The starting design was a nanobody aimed at a bacterial alanine--tRNA ligase, the enzyme that loads alanine onto its tRNA.

Target: MRHCEAHVIRADSNGLLLDQTVFYPRGGGQAGDTGYLILDDGTRLRIADTRLAIFDGAGPDEALHIPDQDQDSVLERFVVGQRVHAQIDWERRYRHMRLHTAAHLLCSIVPFPIDGCSITAEHARLDFVTTDTLSRDSINAALAELVEKGAMVSTSTMSDETFEANAELVRTMNVKPPAGTGRVRLVIIDGTDLQPCGGTHVASTSEVGVVRVAKMEKKTARTRRVVLALD

Starting nanobody: QVQLQESGGGLVQAGGSLRLSCAASGSDFYIIAMGWYRQAPGKQRELLASIIGQPRINYADSVKDRFTISRDNAKNTVYLQINSLKPEDTAVYYCNSLGEDKKRELDFYWGQGTQVTVSS

Modelled complex:
Amino acid sequence: MRHCEAHVIRADSNGLLLDQTVFYPRGGGQAGDTGYLILDDGTRLRIADTRLAIFDGAGPDEALHIPDQDQDSVLERFVVGQRVHAQIDWERRYRHMRLHTAAHLLCSIVPFPIDGCSITAEHARLDFVTTDTLSRDSINAALAELVEKGAMVSTSTMSDETFEANAELVRTMNVKPPAGTGRVRLVIIDGTDLQPCGGTHVASTSEVGVVRVAKMEKKTARTRRVVLALD
Amino acid sequence: QVQLQESGGGLVQAGGSLRLSCAASGSDFYIIAMGWYRQAPGKQRELLASIIGQPRINYADSVKDRFTISRDNAKNTVYLQINSLKPEDTAVYYCNSLGEDKKRELDFYWGQGTQVTVSS
């Protein structure tokens, strides 16, 4: 989904809430979407960021659409009840999807827990908890093989209760599930990987395209950083 | 509906080997992950090995030098090769599967178990 019709349900100095949205709010290491809210007459409000709403009265997954600077006169037209066309920057979002899926492939290759993760349109950065030396050439070769495999990427859910009662089979060393939601969303890379994840992904590993280690570094004695980039 | 059937257990002398099999059958079911557990009398059930596919294979530290899990996707069958068996390996061995049905519902399925008895 690249765009949707919506209505403004709240607008203030912090940003806008909509009754529905295609904008991904920053979370799980993945950057929030950018894009536009567009009036029927074609007037556009630039959205520079999207975050989870954290103020009193916000719903658990409500997305706060944050306008870019210097739009005060345009912003005045976005009042409660106003109909808008919400449109994300698709090329940017698709790079998030490619890099987020590549990050999951990297987790299947490097069998250590993750201490940090960042997915932007330019890079996927993962910090692995290990003292082992990681090989750039080995990782690049394994990534290329997994991309060529073209495995299906899909999502499914189960209750927290079902997950906790049976988690040993699906537990990975890399990612802990989000707490307290009642449901666990799982991203499945067929025959390759299974992780709790709320982010956006491509539908096939072949859509990742050419991906390589752009940088590797020893962050601390016990942390190894791997940065992936697309070509 | 999915059914899991373990086989290959039995009585073996210490130092011996067995190959356990777990065949999955049923229509409209997609197997995402499979694993092997064991439960000795008076003990809690213990995860031994799991497989999603390669490279994602995991072993419990207690068995990683002696046990090997593998999967034949064409037959919907997972295997556990258990070598250098010791009397403390005596237990009922269970197969477990995470699968997705035609309604996109994830669930866990268990076999009925196969007994492995290791004599000294």

Residues are numbered sequentially along each chain, without an antibody numbering scheme. All structures and outcomes here came from computational prediction, with nothing measured in an assay.

The nanobody used all three CDR loops. In CDR1, Ile32 rested on target Ile188 and Leu194. In CDR2, Arg56 formed a salt bridge with target Asp193. In CDR3, Leu106 lay against target Ser156, Met158 and Leu186, while Phe108 reached from target Met158 to Leu169 and Val170.

## Candidate 1: Q54P/P55R

With Q54P/P55R in CDR2, predicted binding went up. Binder position 54 only grazed target Gly191 before and after. Pro55 had rested on target Ser108, whereas Arg55 reached Ala142 and Leu146 and formed a salt bridge with Glu145. That charge pairing plausibly helped, though moving the proline may also have mattered. Both mutations were kept.

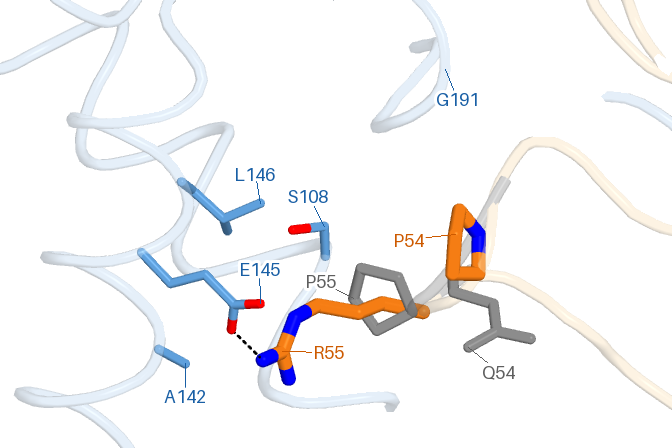
Q54P/P55R near target Ser108, Glu145 and Gly191, with old side chains gray, new ones orange and target residues blue. In every panel, a dashed line is a polar contact in that particular model; only those that persist from model to model count as bonds in the text.

## Candidate 2: L98R/F108I

Carrying L98R/F108I in CDR3, the binder had a far weaker predicted interaction than the best design so far. Leu98 had touched target Leu194, and Phe108 had covered the patch around target Met158 and Leu169. The variant could not be placed reliably. A charge in greasy surroundings and a lost ring were both possible causes.

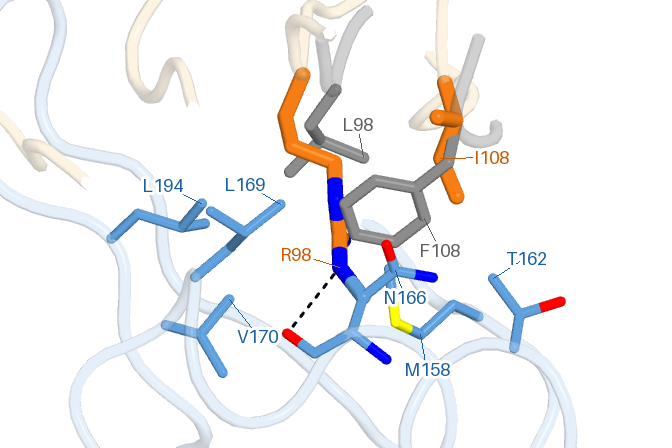
L98R/F108I with target Met158, Leu169, Val170 and Leu194.

## Candidate 3: I32L/L98D

What I32L/L98D did was sharply reduce predicted binding. Binder Ile32 and Leu98 had both leaned on target Leu194, and the variant had no dependable pose. Aspartate is costly to bury among hydrophobic groups, making it the likelier culprit, although this pair could not establish that.

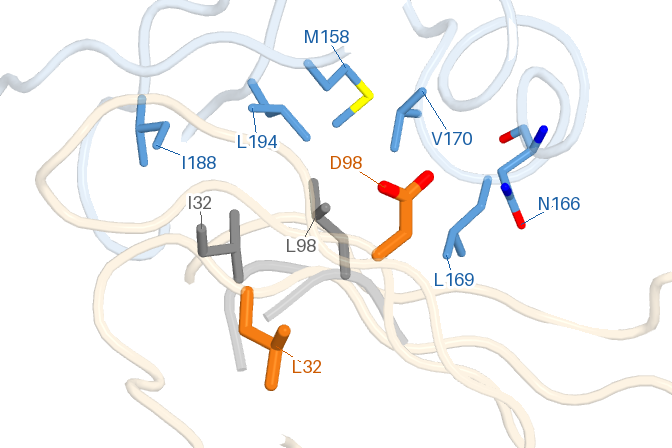
I32L/L98D laid onto the earlier design's pose, with target Leu169, Ile188 and Leu194.

## Candidate 4: R55V/F108I

When R55V/F108I was made, predicted binding dropped steeply. Valine could not reproduce Arg55's salt bridge to target Glu145, and isoleucine offered less surface than Phe108 to the patch around target Met158. Either could have mattered, but the modelled placement was too uncertain to show new contacts.

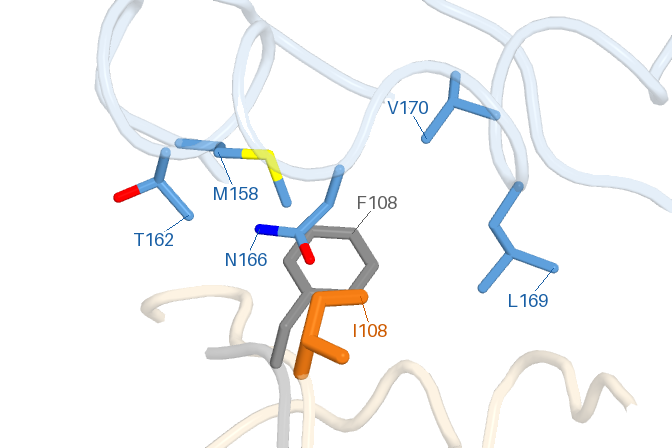
F108I with target Met158, Thr162, Asn166, Leu169 and Val170.

## Candidate 5: A33L/R56K

With A33L/R56K, the modelled interaction was stronger than that of the best design so far. In CDR1, Ala33 had hardly reached target Leu169, while Leu33 packed against it. In CDR2, Lys56 kept arginine's salt bridge to target Asp193 and traded a hydrogen bond with Thr172 for bonds to Asn174 and the Cys107 backbone. Either mutation could have helped, and both were carried forward.

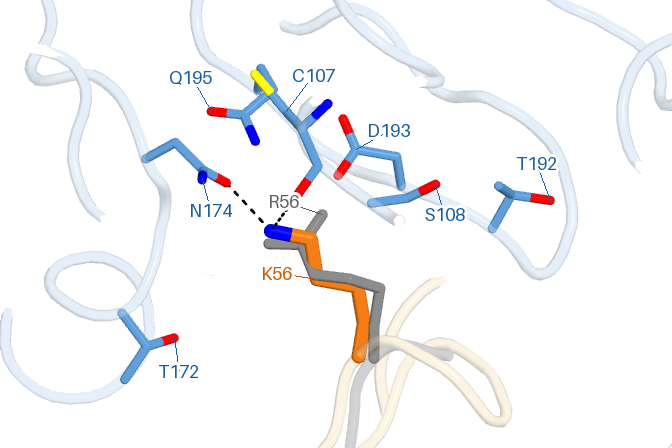
R56K with target Cys107, Thr172, Asn174 and Asp193.

## Candidate 6: I32L

On its own, I32L boosted predicted binding. Leu32 stayed on target Ile188 but left Leu194, which did not itself explain the gain. The benefit may have come from CDR2 settling differently, as binder Ile52 and Lys56 picked up contacts with target Met173. The mutation was kept, and it pointed to L98D as the problem in candidate 3.

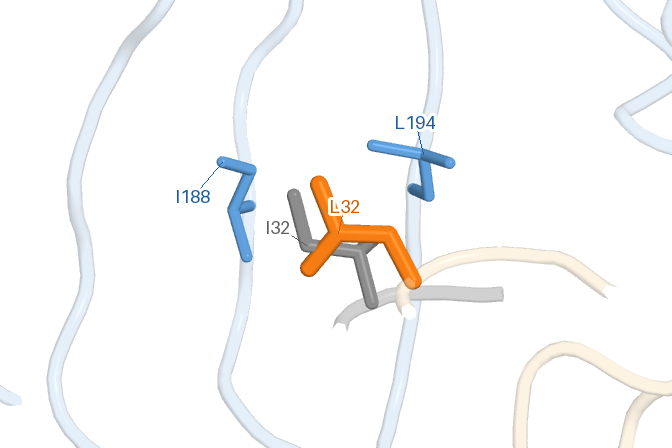
I32L beside target Ile188 and Leu194.

## Candidate 7: R104M

With R104M in CDR3, predicted binding stayed about the same. Arg104 had hydrogen-bonded to target Ser156 through its own backbone, and Met104 did likewise, which probably explained the tolerance. Binder Arg55 also lost its salt bridge to target Glu145 without an evident net cost. Arg104 was retained.

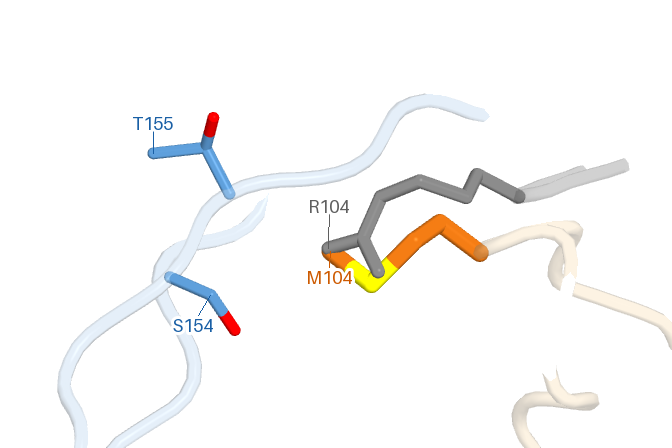
R104M near target Ser154 and Thr155.

## Candidate 8: S50L/L106S

Carrying S50L/L106S, the binder was predicted to interact far more weakly. In CDR2, Leu50 kept serine's contact with target Thr172 and added Leu169. In CDR3, Ser106 hydrogen-bonded to target Ser156 and Thr157 but gave up leucine's packing on Met158 and Leu186. Lost hydrophobic cover or extra bulk at position 50 could have been responsible. Neither mutation was kept.

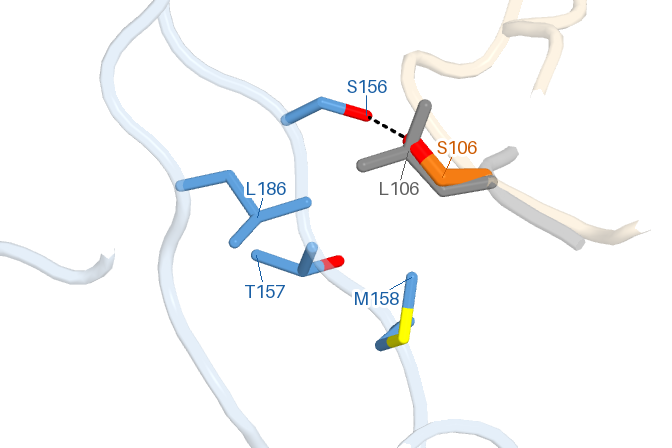
L106S with target Ser156, Thr157, Met158 and Leu186.

## Candidate 9: G53T

What G53T did was lower predicted binding. Gly53 in CDR2 had just brushed target Gly191 and Thr192. Thr53 packed against Thr192, but neighboring Ile52 lost target Asp193 and Lys56 lost its packing on target Met173. A branched side chain may have fitted this stretch of loop awkwardly, and glycine stayed.

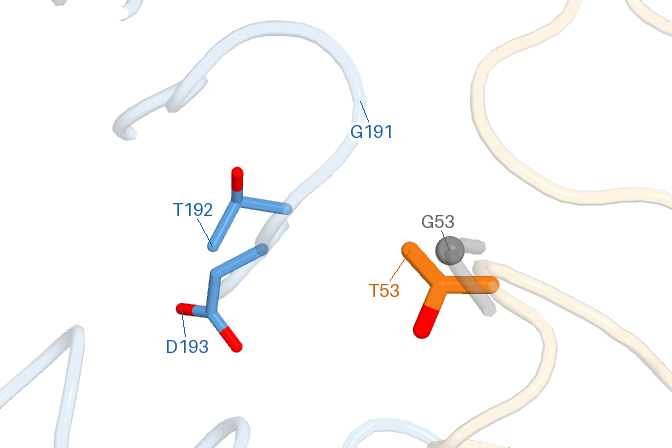
G53T beside target Gly191, Thr192 and Asp193.

## Candidate 10: F108M

When F108M was made, predicted binding fell a long way. Met108 still touched target Asn166 and Leu169 but lacked phenylalanine's contacts with Met158, Thr162 and Val170. This single mutation suggested that hydrophobicity was not enough and that the patch needed the ring's broad, rigid face. Phe108 remained.

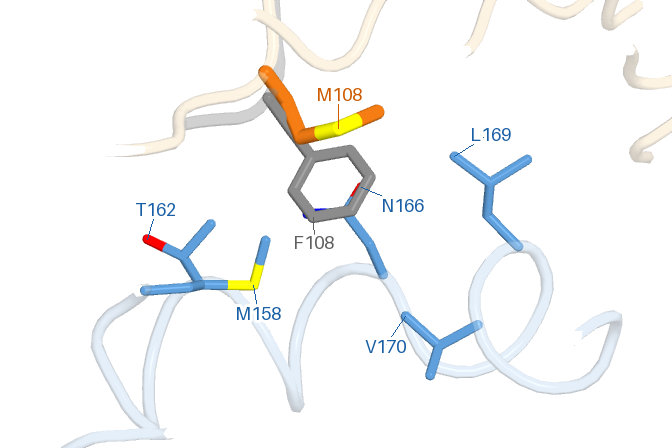
F108M with target Met158, Thr162, Asn166, Leu169 and Val170.

## Candidate 11: S50Y

With S50Y, the computed interaction was much weaker than that of the best design so far. Where Ser50 had simply rested on target Thr172, Tyr50 hydrogen-bonded to it and reached Leu169. However, binder Ile52 and Lys56 lost contacts with target Met173, as they had in the variant containing Leu50. Bulk here probably nudged CDR2 out of place, and serine stayed.

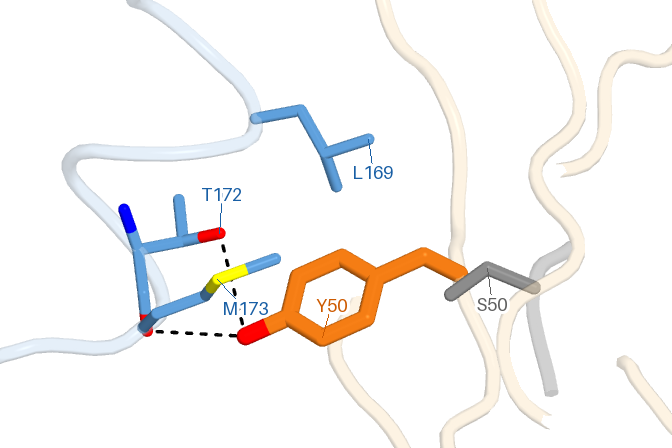
S50Y with target Leu169, Thr172 and Met173.

## Candidate 12: Y30L/G35K

The CDR1 pair Y30L/G35K greatly reduced predicted binding. Tyr30 and Gly35 had made only glancing contacts. Leu30 met target Asp190, and Lys35 bonded to target Asn166 and Glu168, but the whole pose shifted. Framework Leu47 left target Glu168 and Leu169, and binder Lys56 ended up near the like charge of target Arg171. The long lysine at position 35 may have forced the move. Both mutations were dropped.

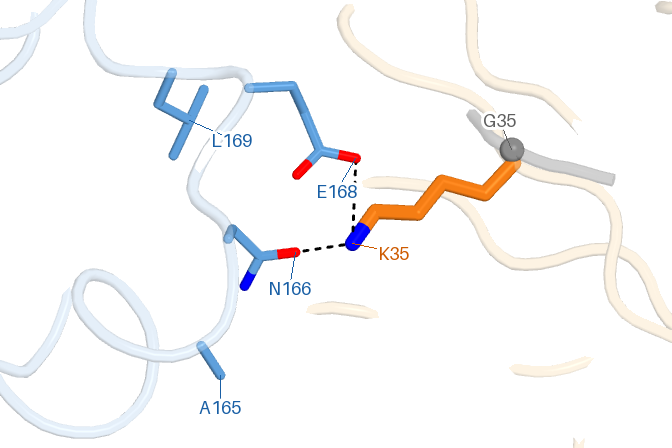
G35K with target Asn166, Glu168 and Leu169.

## Candidate 13: K56R

When K56R restored the original arginine, predicted binding went down. Arg56 hydrogen-bonded to the backbone of target Cys107 and Met173, but lost lysine's packing on Met173 and salt bridge to Asp193. Arginine had managed that bridge in earlier designs, so lysine's advantage may have depended on the surrounding mutations. Lys56 stayed.

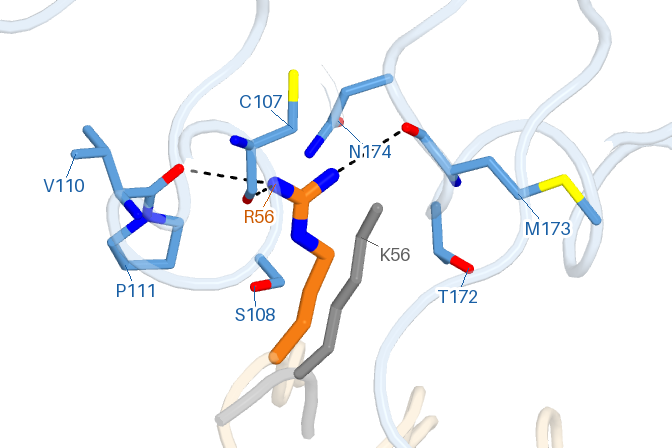
K56R with target Cys107, Met173 and Asn174.

## Candidate 14: G53L/P54H

Carrying G53L/P54H, the binder had a weaker predicted interaction. Both CDR2 positions went from light touches to real packing, Leu53 on target Thr192 and Asp193, and His54 on Gly191. Meanwhile, binder Ile52 lost target Asp193 and Arg55 lost its bridge to target Glu145. Added bulk or removal of the proline may have reshaped the loop. Neither mutation was adopted.

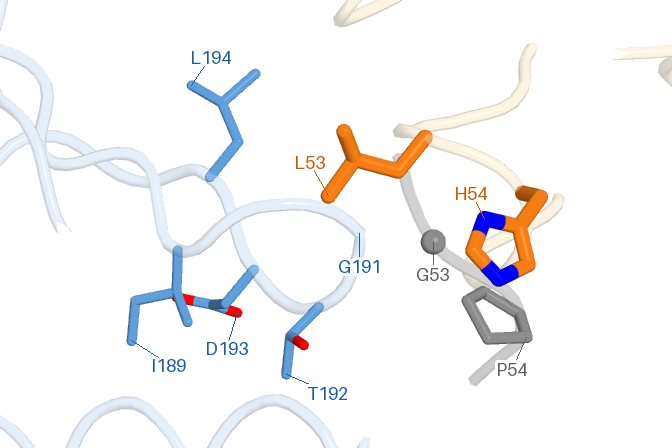
G53L/P54H with target Gly191, Thr192 and Asp193.

## Candidate 15: G53S/E100I

What G53S/E100I did was raise predicted binding. Unlike glycine, Ser53 packed on target Thr192 and hydrogen-bonded to its backbone, and unlike threonine or leucine, it left binder Ile52 on target Asp193. In CDR3, Ile100 gave up glutamate's hydrogen bond to target Ser156 and made little contact, while binder Arg104 gained a bond to target Ser154. Serine's compact fit was an appealing explanation, but the mutations were not tested separately. Both were kept.

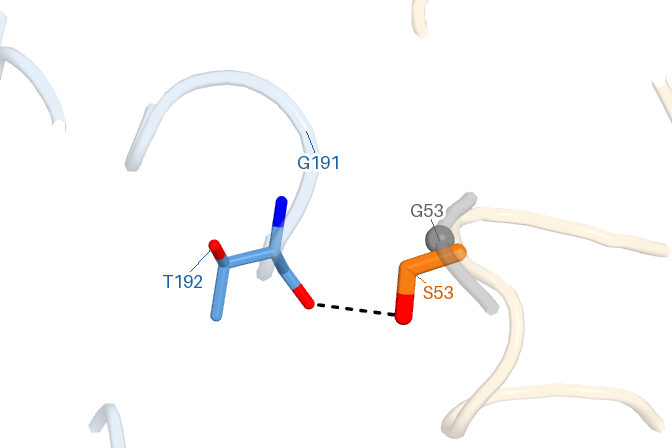
G53S beside target Gly191 and Thr192.

## What this target wants

Candidate 15 was the best design overall, with a confidently modelled interface and far better predicted binding than the start. It carried I32L/A33L/G53S/Q54P/P55R/R56K/E100I.

Final nanobody: QVQLQESGGGLVQAGGSLRLSCAASGSDFYILLMGWYRQAPGKQRELLASIISPRKINYADSVKDRFTISRDNAKNTVYLQINSLKPEDTAVYYCNSLGIDKKRELDFYWGQGTQVTVSS

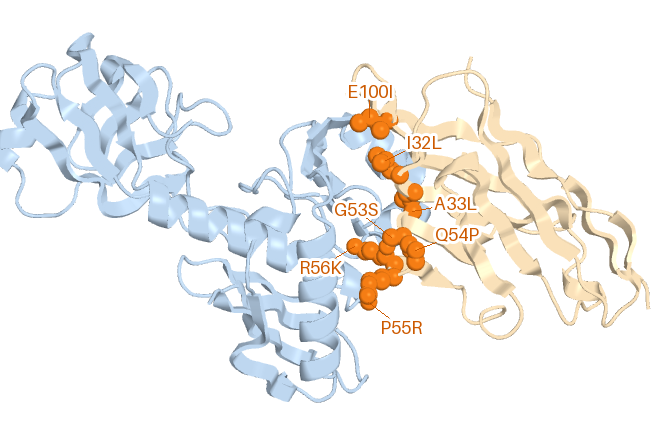
The final complex, with the target pale blue, the binder pale orange and side chains that differ from the start as orange spheres.

The predictions favored hydrophobic cover from CDR1 and CDR3. The clearest case was Phe108, spanning target Met158, Thr162, Asn166 and Val170. Leucine was preferred to isoleucine at binder position 32, against target Ile188 and Leu194. Leu33 on target Leu169 and Leu106 on target Met158 and Leu186 fitted the same pattern, though neither was tested alone.

In CDR2, the predictions favored small residues at positions 50 and 53, beside target Thr172 and Thr192, with Ile52 seated against target Met173 and Leu194. Positive side chains suited the target's acids, with Lys56 at Asp193 and, less certainly, Arg55 at Glu145. Binder position 104 tolerated methionine as well as arginine.

The predictions argued against replacing the ring at binder position 108 or adding bulk at 50 or 53. On evidence from paired mutations only, they also disfavored a charge at 98, serine at 106 and lysine at 35. New contacts at one position often failed to pay off when neighboring residues lost theirs.